The target is a nuclease from Sphingomonadales, possibly a single domain of it.

Target sequence: MRRRFGSRGRGRRTKSWLVWLATAVMLAATLWLTGRPTARGDAISIEHRWTICGERRSAACVIDGDTVAIGKRRIRLTGYDSPELDGACAEESARARDARALLADWLNRGPVMVDGGNNPPRDRYGRELRAARRITPDGEEWLADWMIERGVAEGDGWIAAHINWCE

Starting minibinder sequence: MRLPAFLRRRQERYAARLDRLPLGDFEGFLRVRLDFVEDMRRDGQLSPRRRRQYLYVFFVVFHGYFHRVLDQ

Co-folded model of the target and the binder:
């Protein structure tokens, strides 16, 4: 009894219980505030031979590390940000060309599943907003995660600091 | 859990914001939480993996903060 009340066990158990309670309440509140995952719309399979825009005539081409064109349609591939081709420094611009080439390579590996159905969300510039993935035997390979793992992209978000591609 | 570098930076930034709060600054704490919620809404809904990564970041940042404030 005395060790339980005056020892690390009692004091830590009481305060640890409060820590876990606060964590549980905050987790529940956070999950409630984030809501259910955003509806993705119907999955559509697309398959094209993807080129770099401006290099070869093609119905489908890659503009930069996160934007592609199919005819007049522009699609922003969501879930990541890539460096700018007209970047702040030569290193950013070089990384952007790497990102563009890697995107074309990934897209050319076969059919791609995109979300958004026949009427996807659009940004203020009219680009279709679609997340891309590929089905694998082990589940799904998400383009955004694949690009980030190759060091040519970071995740979306406006609150956190952006990576400085020039370092 | 292995996090991509950008998520490690976000984890560290949120932790640092919480560490700089004056004792009892509940409004400041709520601002950090709401900023995290917004990042999770924008970036943490992509895939089950990305959602798990954000939940891990939540646990490390906020459970650690509660451990520091309440368990001390």
């Amino acid at each position: 009894m005395r060790r339980r009340f005056g020892s690390r066990g009692r004091g830590r158990r009481t305060k640890s219980w409060l820590v876990w309670l606060a964590t549980a309440v905050m987790l529940a509140a956070t999950l409630w505030l984030t809501g259910r995952p955003t509806a993705r719309g119907d999955a559509i399979s697309i398959e094209h031979r993807w080129t770099i825009c401006g290099e070869r005539r093609s119905a489908a081409c890659v503009i930069d590390g996160d934007t592609v064109a199919i005819g007049k349609r522009r699609i922003r591939l969501t879930g990541y940000d890539s460096p700018e081709l007209d970047g702040a420094c030569a290193e950013e611009s070089a990384r952007a060309r790497d990102a563009r080439a890697l995107l074309a390579d990934w897209l050319n590996r076969g059919p791609v599943m995109v979300d958004g159905g026949n009427n996807p969300p659009r940004d203020r510039y009219g680009r279709e907003l679609r997340a891309a993935r590929r089905i694998t035997p082990d589940g799904e390979e998400w383009l955004a995660d694949w690009m980030i793992e190759r060091g040519v992209a970071e995740g979306d978000g406006w609150i956190a600091a952006h990576i400085n591609w020039c370092e | 859990m292995r996090l991509p570098a950008f998520l490690r930076r976000r984890q560290e930034r949120y932790a640092a914001r919480l560490d700089r709060l004056p004792l009892g600054d509940f409004e400041g704490f709520l601002r950090v939480r709401l900023d995290f919620v917004e990042d999770m809404r924008r970036d943490g809904q992509l895939s089950p993996r990305r959602r798990r990564q954000y939940l891990y970041v939540f646990f490390v940042v906020f459970h650690g903060y509660f451990h520091r404030v309440l368990d001390q």

All structures and binding effects described here come from computational prediction, not from measurement.

Suppose someone claims that Asp43→Arg + Leu46→Arg + Pro48→Gly makes a better binder than the starting design, our first incumbent. Do you agree? Disagree: it is predicted to bind far worse, and no reliable pose emerges. In the incumbent, Asp43 hydrogen-bonds to the backbone of target Asp156, Leu46 rests against target Gly79 and Trp142, and Pro48 makes no lasting contact. Arginines may suit those sites poorly and glycine may loosen the third helix, but this round cannot separate the effects.

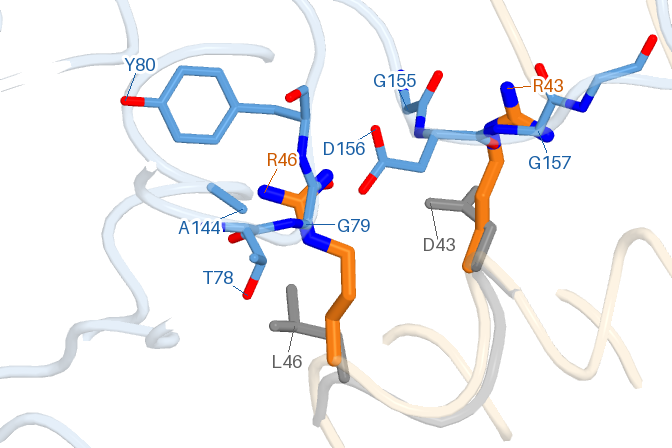
Leu46→Arg and Asp43→Arg, overlaid on the earlier pose near target Gly79 and Asp156, with old side chains gray, new ones orange and target residues blue. Dashes in these pictures mark polar contacts in a single prediction; the text counts only contacts that most of the models share.

Relative to the incumbent, is the Val37→Asp variant a tighter or a looser binder? Looser, by prediction. Val37, in the binder's second helix, lies against target Thr30, Leu33 and Thr34, whereas aspartate holds no steady contact. The binder shifts, and its Phe6 leaves target Ile148, Glu154 and Gly155. A charge is probably unwelcome against this largely nonpolar stretch of target helix.

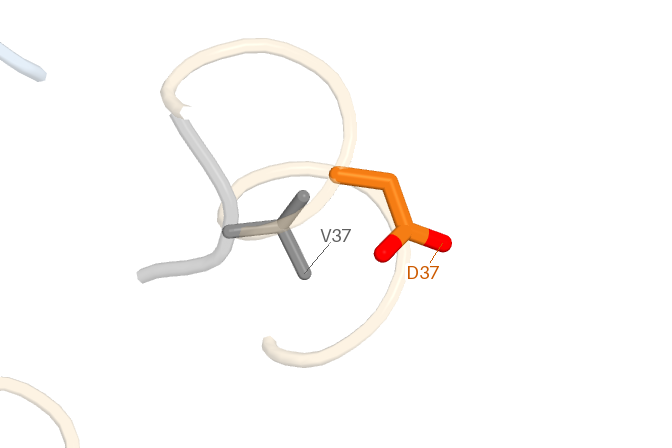
Val37→Asp, with the old binder laid onto the new pose and no target residue near enough to draw.

Is the Leu55→Phe variant better, worse or the same for binding? Worse in the model, which cannot place it confidently. Leu55, in the binder's third helix, only grazes target Leu27 and Leu31. Such light contact might suggest spare room, but a rigid aromatic ring may be the wrong shape for it.

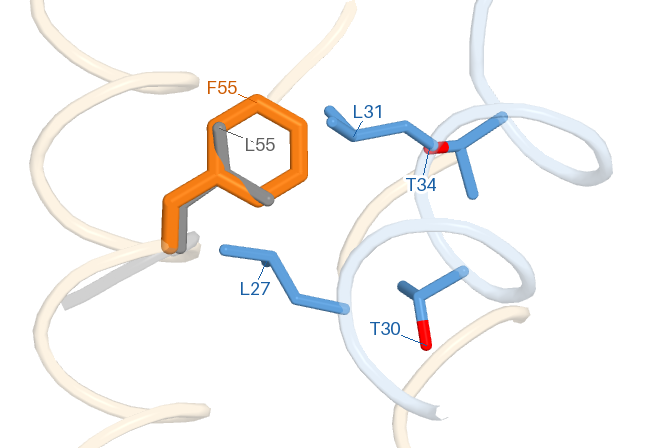
Leu55→Phe beside target Leu27, Thr30, Leu31 and Thr34.

After Phe59→Glu, does the binder hold the target more or less avidly? Much less avidly, the prediction suggests, with no dependable pose. Phe59 extends from the binder's third helix onto target Trp20 and Thr23. Glutamate likely gives up that nonpolar packing and brings a charge that neither residue can balance.

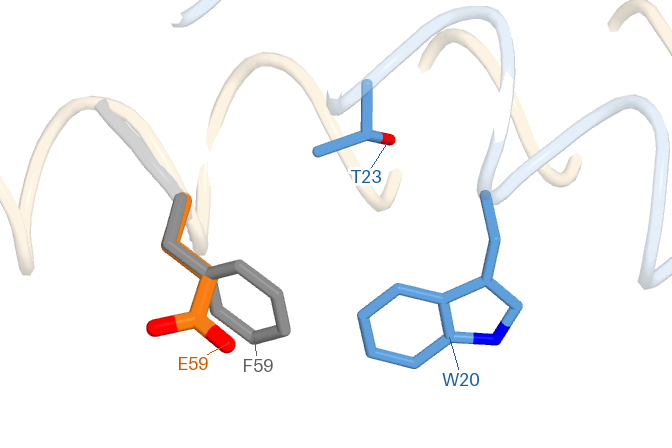
Phe59→Glu, overlaid on the earlier pose beside target Trp20 and Thr23.

Would you expect Ser47→Gln to destabilise the complex? Yes, it is predicted to be less stable. Ser47, in the loop between the binder's second and third helices, sits on target Trp142 and hydrogen-bonds to target Asp145. Glutamine keeps neither contact, the pose moves, and binder Phe6 again loses its partners. Glutamine can form hydrogen bonds too, but is probably too long to do so here.

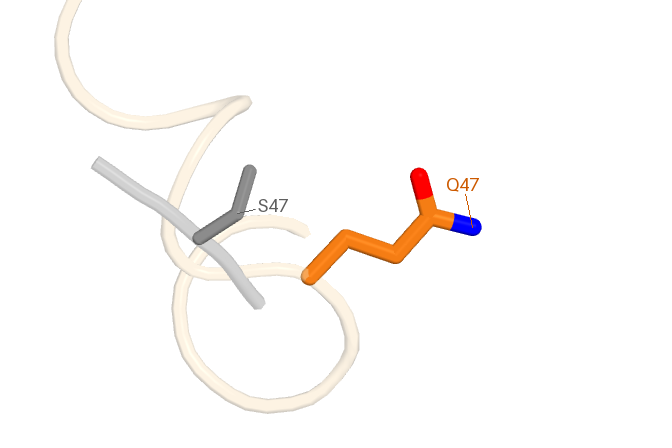
Ser47→Gln, with the old binder laid onto the new pose and no target residue within drawing range.

Would you agree that the Arg33→Tyr variant is a better binder than the incumbent? Agree: it is predicted to bind better, and becomes the incumbent. Arg33, in the binder's second helix, leans on target Met26 and Leu33. Tyrosine keeps that packing and adds hydrogen bonds to the side chain and backbone of target Thr30. An uncharged ring with a polar tip plausibly suits a greasy helix dotted with threonines.

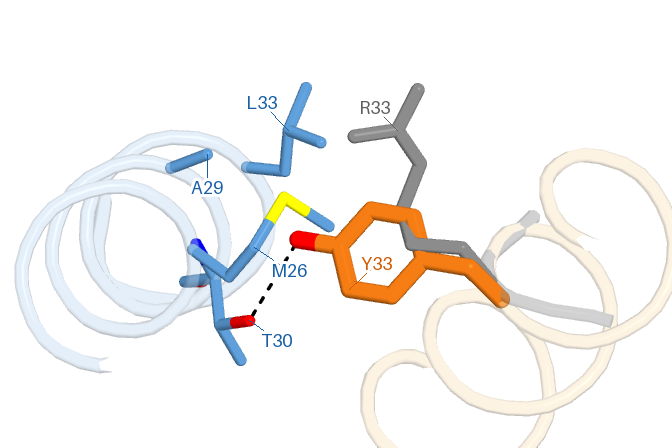
Arg33→Tyr among target Met26, Ala29, Thr30 and Leu33.

Does Tyr14→Ile make the binder tighter or looser than the incumbent? Looser, as modelled. Neither side chain at this position in the binder's first helix touches the target steadily, so contacts do not explain the result. Isoleucine branches close to the backbone and might fit the binder's own helix less comfortably.

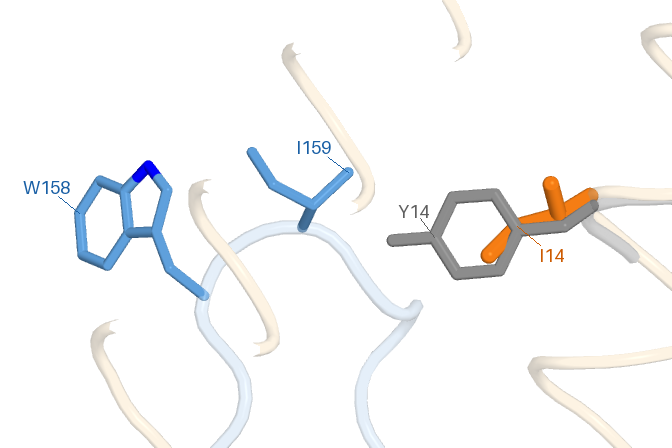
Tyr14→Ile near target Trp158 and Ile159.

Can you tell whether Leu46→Glu leaves binding better, worse or the same? About the same, by prediction, so the incumbent stays. Leu46 ends the binder's second helix, touching target Gly79, Trp142 and Ala144, with a backbone hydrogen bond to target Arg40. Glutamate gives up Trp142 and Arg40 but hydrogen-bonds to target Thr78 and the Gly79 backbone. The gains and losses may roughly cancel.

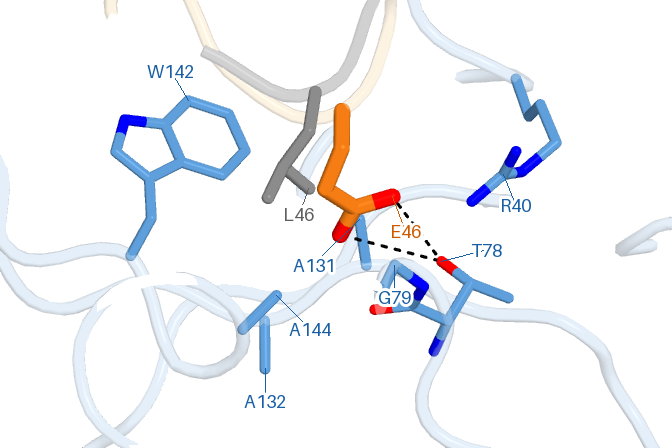
Leu46→Glu among target Arg40, Thr78, Gly79, Trp142 and Ala144.

With Arg10→Met, does the binder grip more or less avidly? More avidly, the model suggests, and this variant becomes the incumbent. Arg10, in the binder's first helix, hydrogen-bonds to the backbone of target Gly155 and Asp156 and touches target Ala160. Methionine has no steady contact at this stage, so the contacts do not account for the gain. Perhaps those hydrogen bonds did not repay the cost of drawing a charged group out of water.

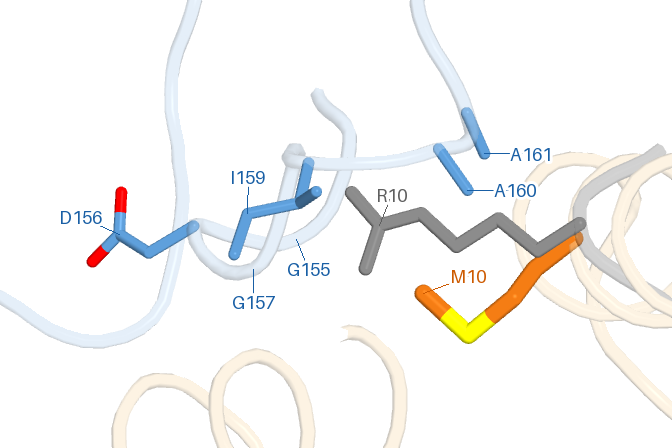
Arg10→Met beside the target loop from Gly155 to Ala161.

Should Leu46→Gln destabilise the complex? Yes, a large loss of stability is predicted. Unlike leucine, glutamine misses target Trp142, instead touching target Thr78 and hydrogen-bonding to the Gly79 backbone. Glutamate made similar contacts at no apparent cost in the previous incumbent, so polarity alone is no explanation. The difference may lie farther away: here binder Phe6 leaves target Ile148 and Gly155, and binder Arg9 loses its salt bridge to target Glu154.

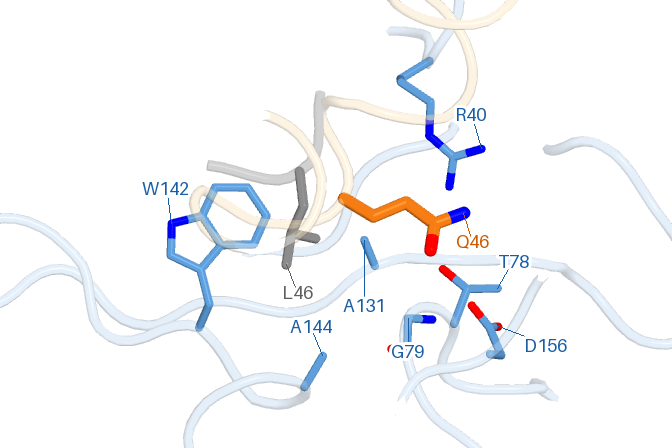
Leu46→Gln among target Arg40, Thr78, Gly79 and Trp142.

Someone says the Asp71→Ala variant outdoes the incumbent. Agree or disagree? Disagree: predicted binding is about equal, and the mutation is not kept from this round. Asp71, at the end of the binder's third helix, forms a salt bridge with target Arg13, while alanine just brushes target Lys15 and Val19. A salt bridge at the edge of an interface competes with water, which may be why this one seems dispensable.

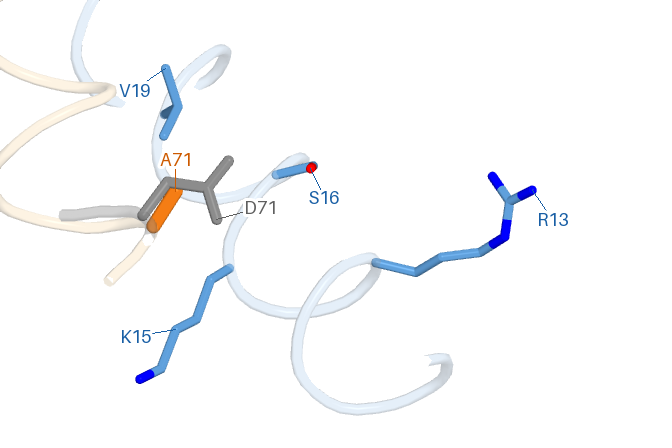
Asp71→Ala near target Arg13, Lys15, Ser16 and Val19.

Compared with the incumbent, is the Arg51→Trp variant tighter or looser? Far looser, according to the prediction. Arg51, early in the binder's third helix, lightly touches target Leu31, Thr34 and Gly35. Tryptophan settles against Thr34, but binder Phe6 moves from target Ile148 and Gly155 to Ile159, and the salt bridge from binder Arg9 to target Glu154 breaks. The bulky ring may win local contact at the expense of the overall fit.

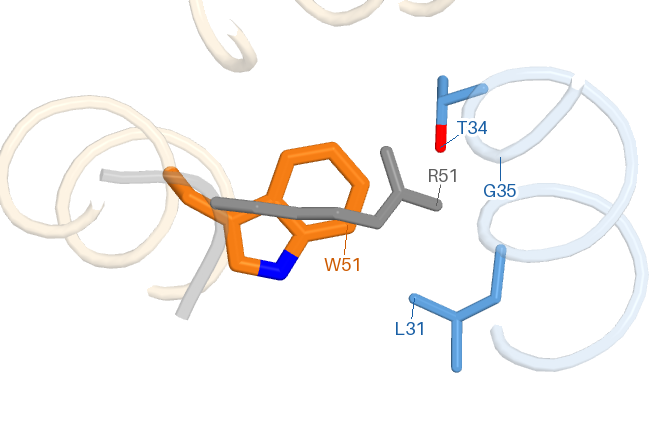
Arg51→Trp beside target Leu31, Thr34 and Gly35.

Is Gln45→Ile + Leu46→Phe + Gln72→Asn better, worse or the same for binding? Far worse, as computed. Binder Gln45 skims target Thr34 and Pro37, and the terminal Gln72 skims target Lys15; their replacements make no lasting contact. Phe46 keeps target Gly79 but loses Trp142. Binder Phe6 again slips off target Ile148 and Gly155, and binder Arg9 parts from target Glu154. No single mutation can be blamed.

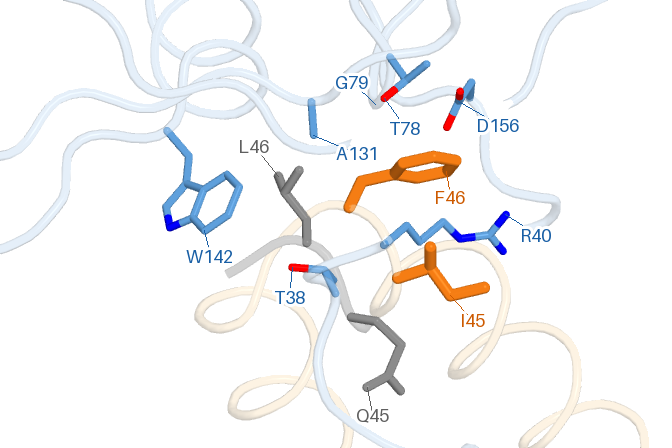
Leu46→Phe and Gln45→Ile near target Thr38, Arg40, Gly79 and Trp142.

After Phe66→Tyr, is the target bound more or less avidly? Far less avidly, the model suggests, and no trustworthy pose is found. Phe66, in the binder's third helix, nestles against target Ala22, Thr23 and Met26. Tyrosine adds only a hydroxyl, which may be crowded or lack a hydrogen-bond partner here. The same side chain can evidently fare very differently at binder positions 33 and 66.

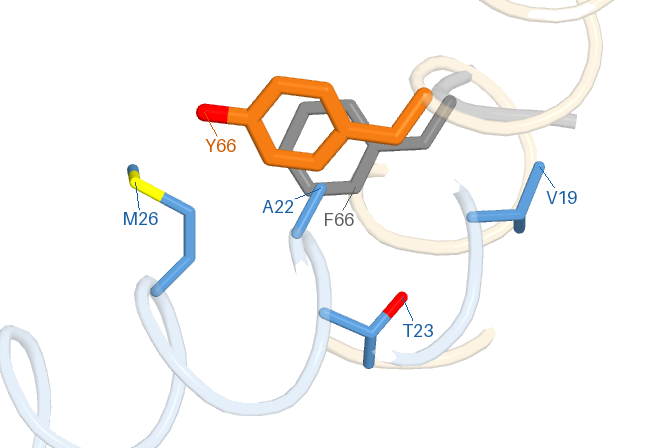
Phe66→Tyr, overlaid on the earlier pose beside target Val19, Ala22, Thr23 and Met26.

Do you expect Met40→Leu to destabilise the complex? Yes, the prediction is a less stable complex. Both side chains reach from the binder's second helix to target Thr34, so the local contact says little. Nearby, binder Asp43 loses its contact with target Gly155 and its hydrogen bond to the Asp156 backbone, which binder Arg42 takes up. Branched leucine may seat the helix differently from flexible methionine.

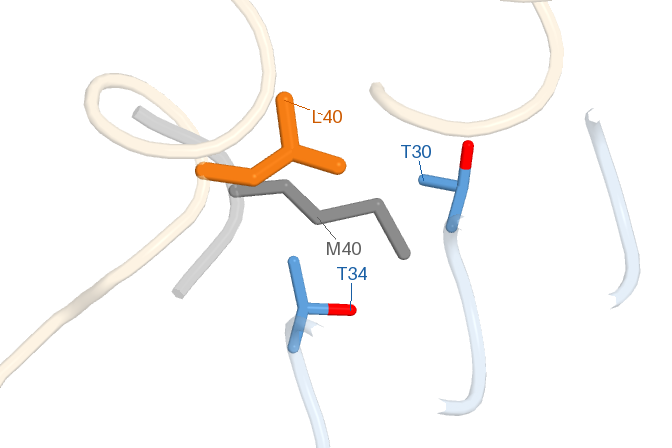
Met40→Leu beside target Thr30 and Thr34.

Take the claim that the Arg9→His variant binds better than the incumbent. Do you agree? Disagree: it is predicted to bind far worse. Arg9, in the binder's first helix, forms a salt bridge with target Glu154 and rests on target Ile163. Histidine does neither, the pose shifts, and binder Glu38 and Asp39 lose hold of target Ile159. Shorter and mostly uncharged, histidine probably cannot replace arginine as an anchor.

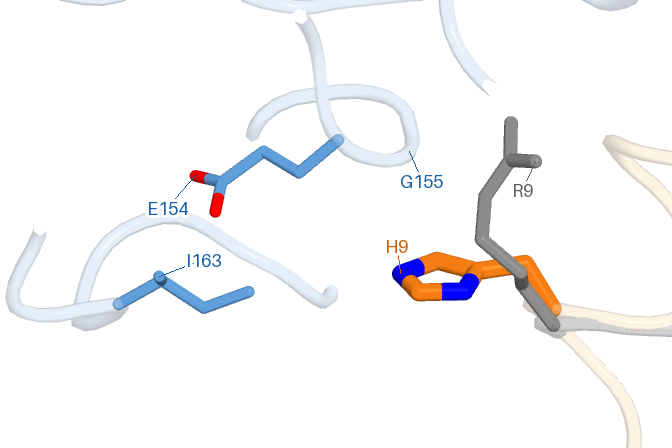
Arg9→His, with the old binder laid onto the new pose, near target Glu154, Gly155 and Ile163.

Does Tyr14→Leu + Arg20→Glu + Asp71→Ala give a tighter or a looser binder? Tighter, by prediction, and all three mutations pass into the new incumbent. Binder Tyr14 by now touches target Ala160, whereas Leu14 lies against target Ile159, a natural nonpolar pairing. Binder position 20 has no steady contact either way, and Ala71 again gives up the salt bridge to target Arg13. Asp71→Ala alone changed little, which points toward the other mutations or the combination, without isolating a cause.

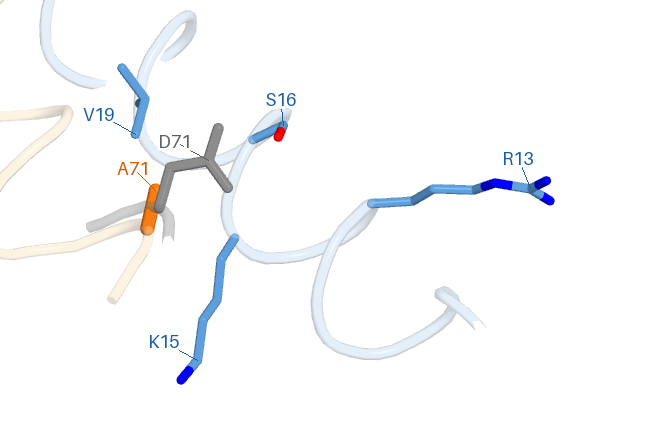
Asp71→Ala near target Arg13, Lys15, Ser16 and Val19.

Is the Leu14→Phe variant better, worse or the same as the incumbent? Worse in the model, so leucine stays. Phenylalanine loses leucine's contact with target Ile159. Binder Asp35 also leaves Ile159, and binder Asp39 loses both its packing on target Trp158 and its hydrogen bond to the Ile159 backbone. Since isoleucine also did poorly here in an earlier incumbent, shape probably matters more than greasiness alone.

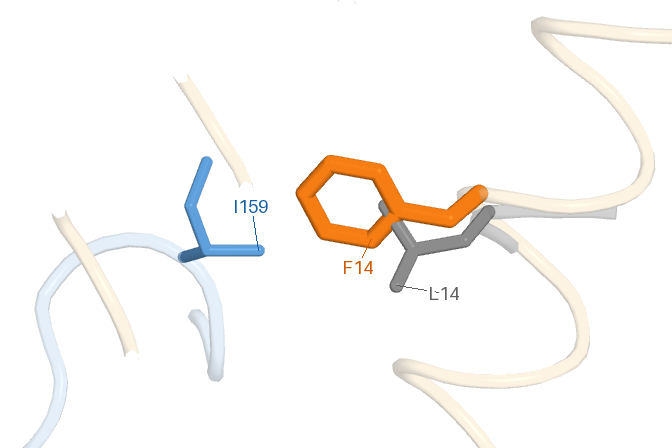
Leu14→Phe beside target Ile159.

The best design overall carries Arg10→Met + Tyr14→Leu + Arg20→Glu + Arg33→Tyr + Asp71→Ala. It has a confidently modelled interface and is predicted to bind far better than the starting design.

Its sequence is: MRLPAFLRRMQERLAARLDELPLGDFEGFLRVYLDFVEDMRRDGQLSPRRRRQYLYVFFVVFHGYFHRVLAQ

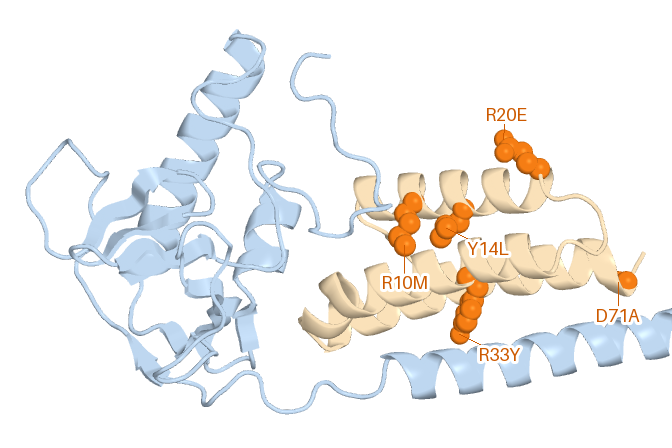
The whole final complex, with the target pale blue, the binder pale orange and side chains that differ from the start as orange spheres.

What does this target want from a binder? Along the target helix from Val19 to Thr34, the predictions favor closely fitted, mostly nonpolar side chains: binder Val37, Met40, Leu55, Phe59 and Phe66. They also favor tyrosine at binder position 33, where it both packs and hydrogen-bonds to target Thr30. They disfavor negative charge at binder positions 37 and 59, bulkier rings at 51 and 55, leucine at 40 and a hydroxyl on the ring at 66.

Around target Trp142 and Asp145, the predictions favor a small hydrogen-bonding residue, binder Ser47. Leucine or glutamate is tolerated next door at position 46, while glutamine is disfavored at both positions.

Along the target loop from Glu154 to Ile163, they favor a long, positive side chain at binder position 9 to pair with Glu154, and methionine over arginine at position 10. In the final model, binder Met10 lies on target Ile159 and Ala160, binder Leu14 joins it on Ile159, and binder Asp39 and Asp43 hydrogen-bond to the loop's backbone. Isoleucine and phenylalanine are best avoided at position 14. Binder Phe6 was never mutated, but repeatedly left target Ile148 in variants predicted to bind worse. The predictions therefore favor mutations that preserve the binder's hold on the target's helix and loop together.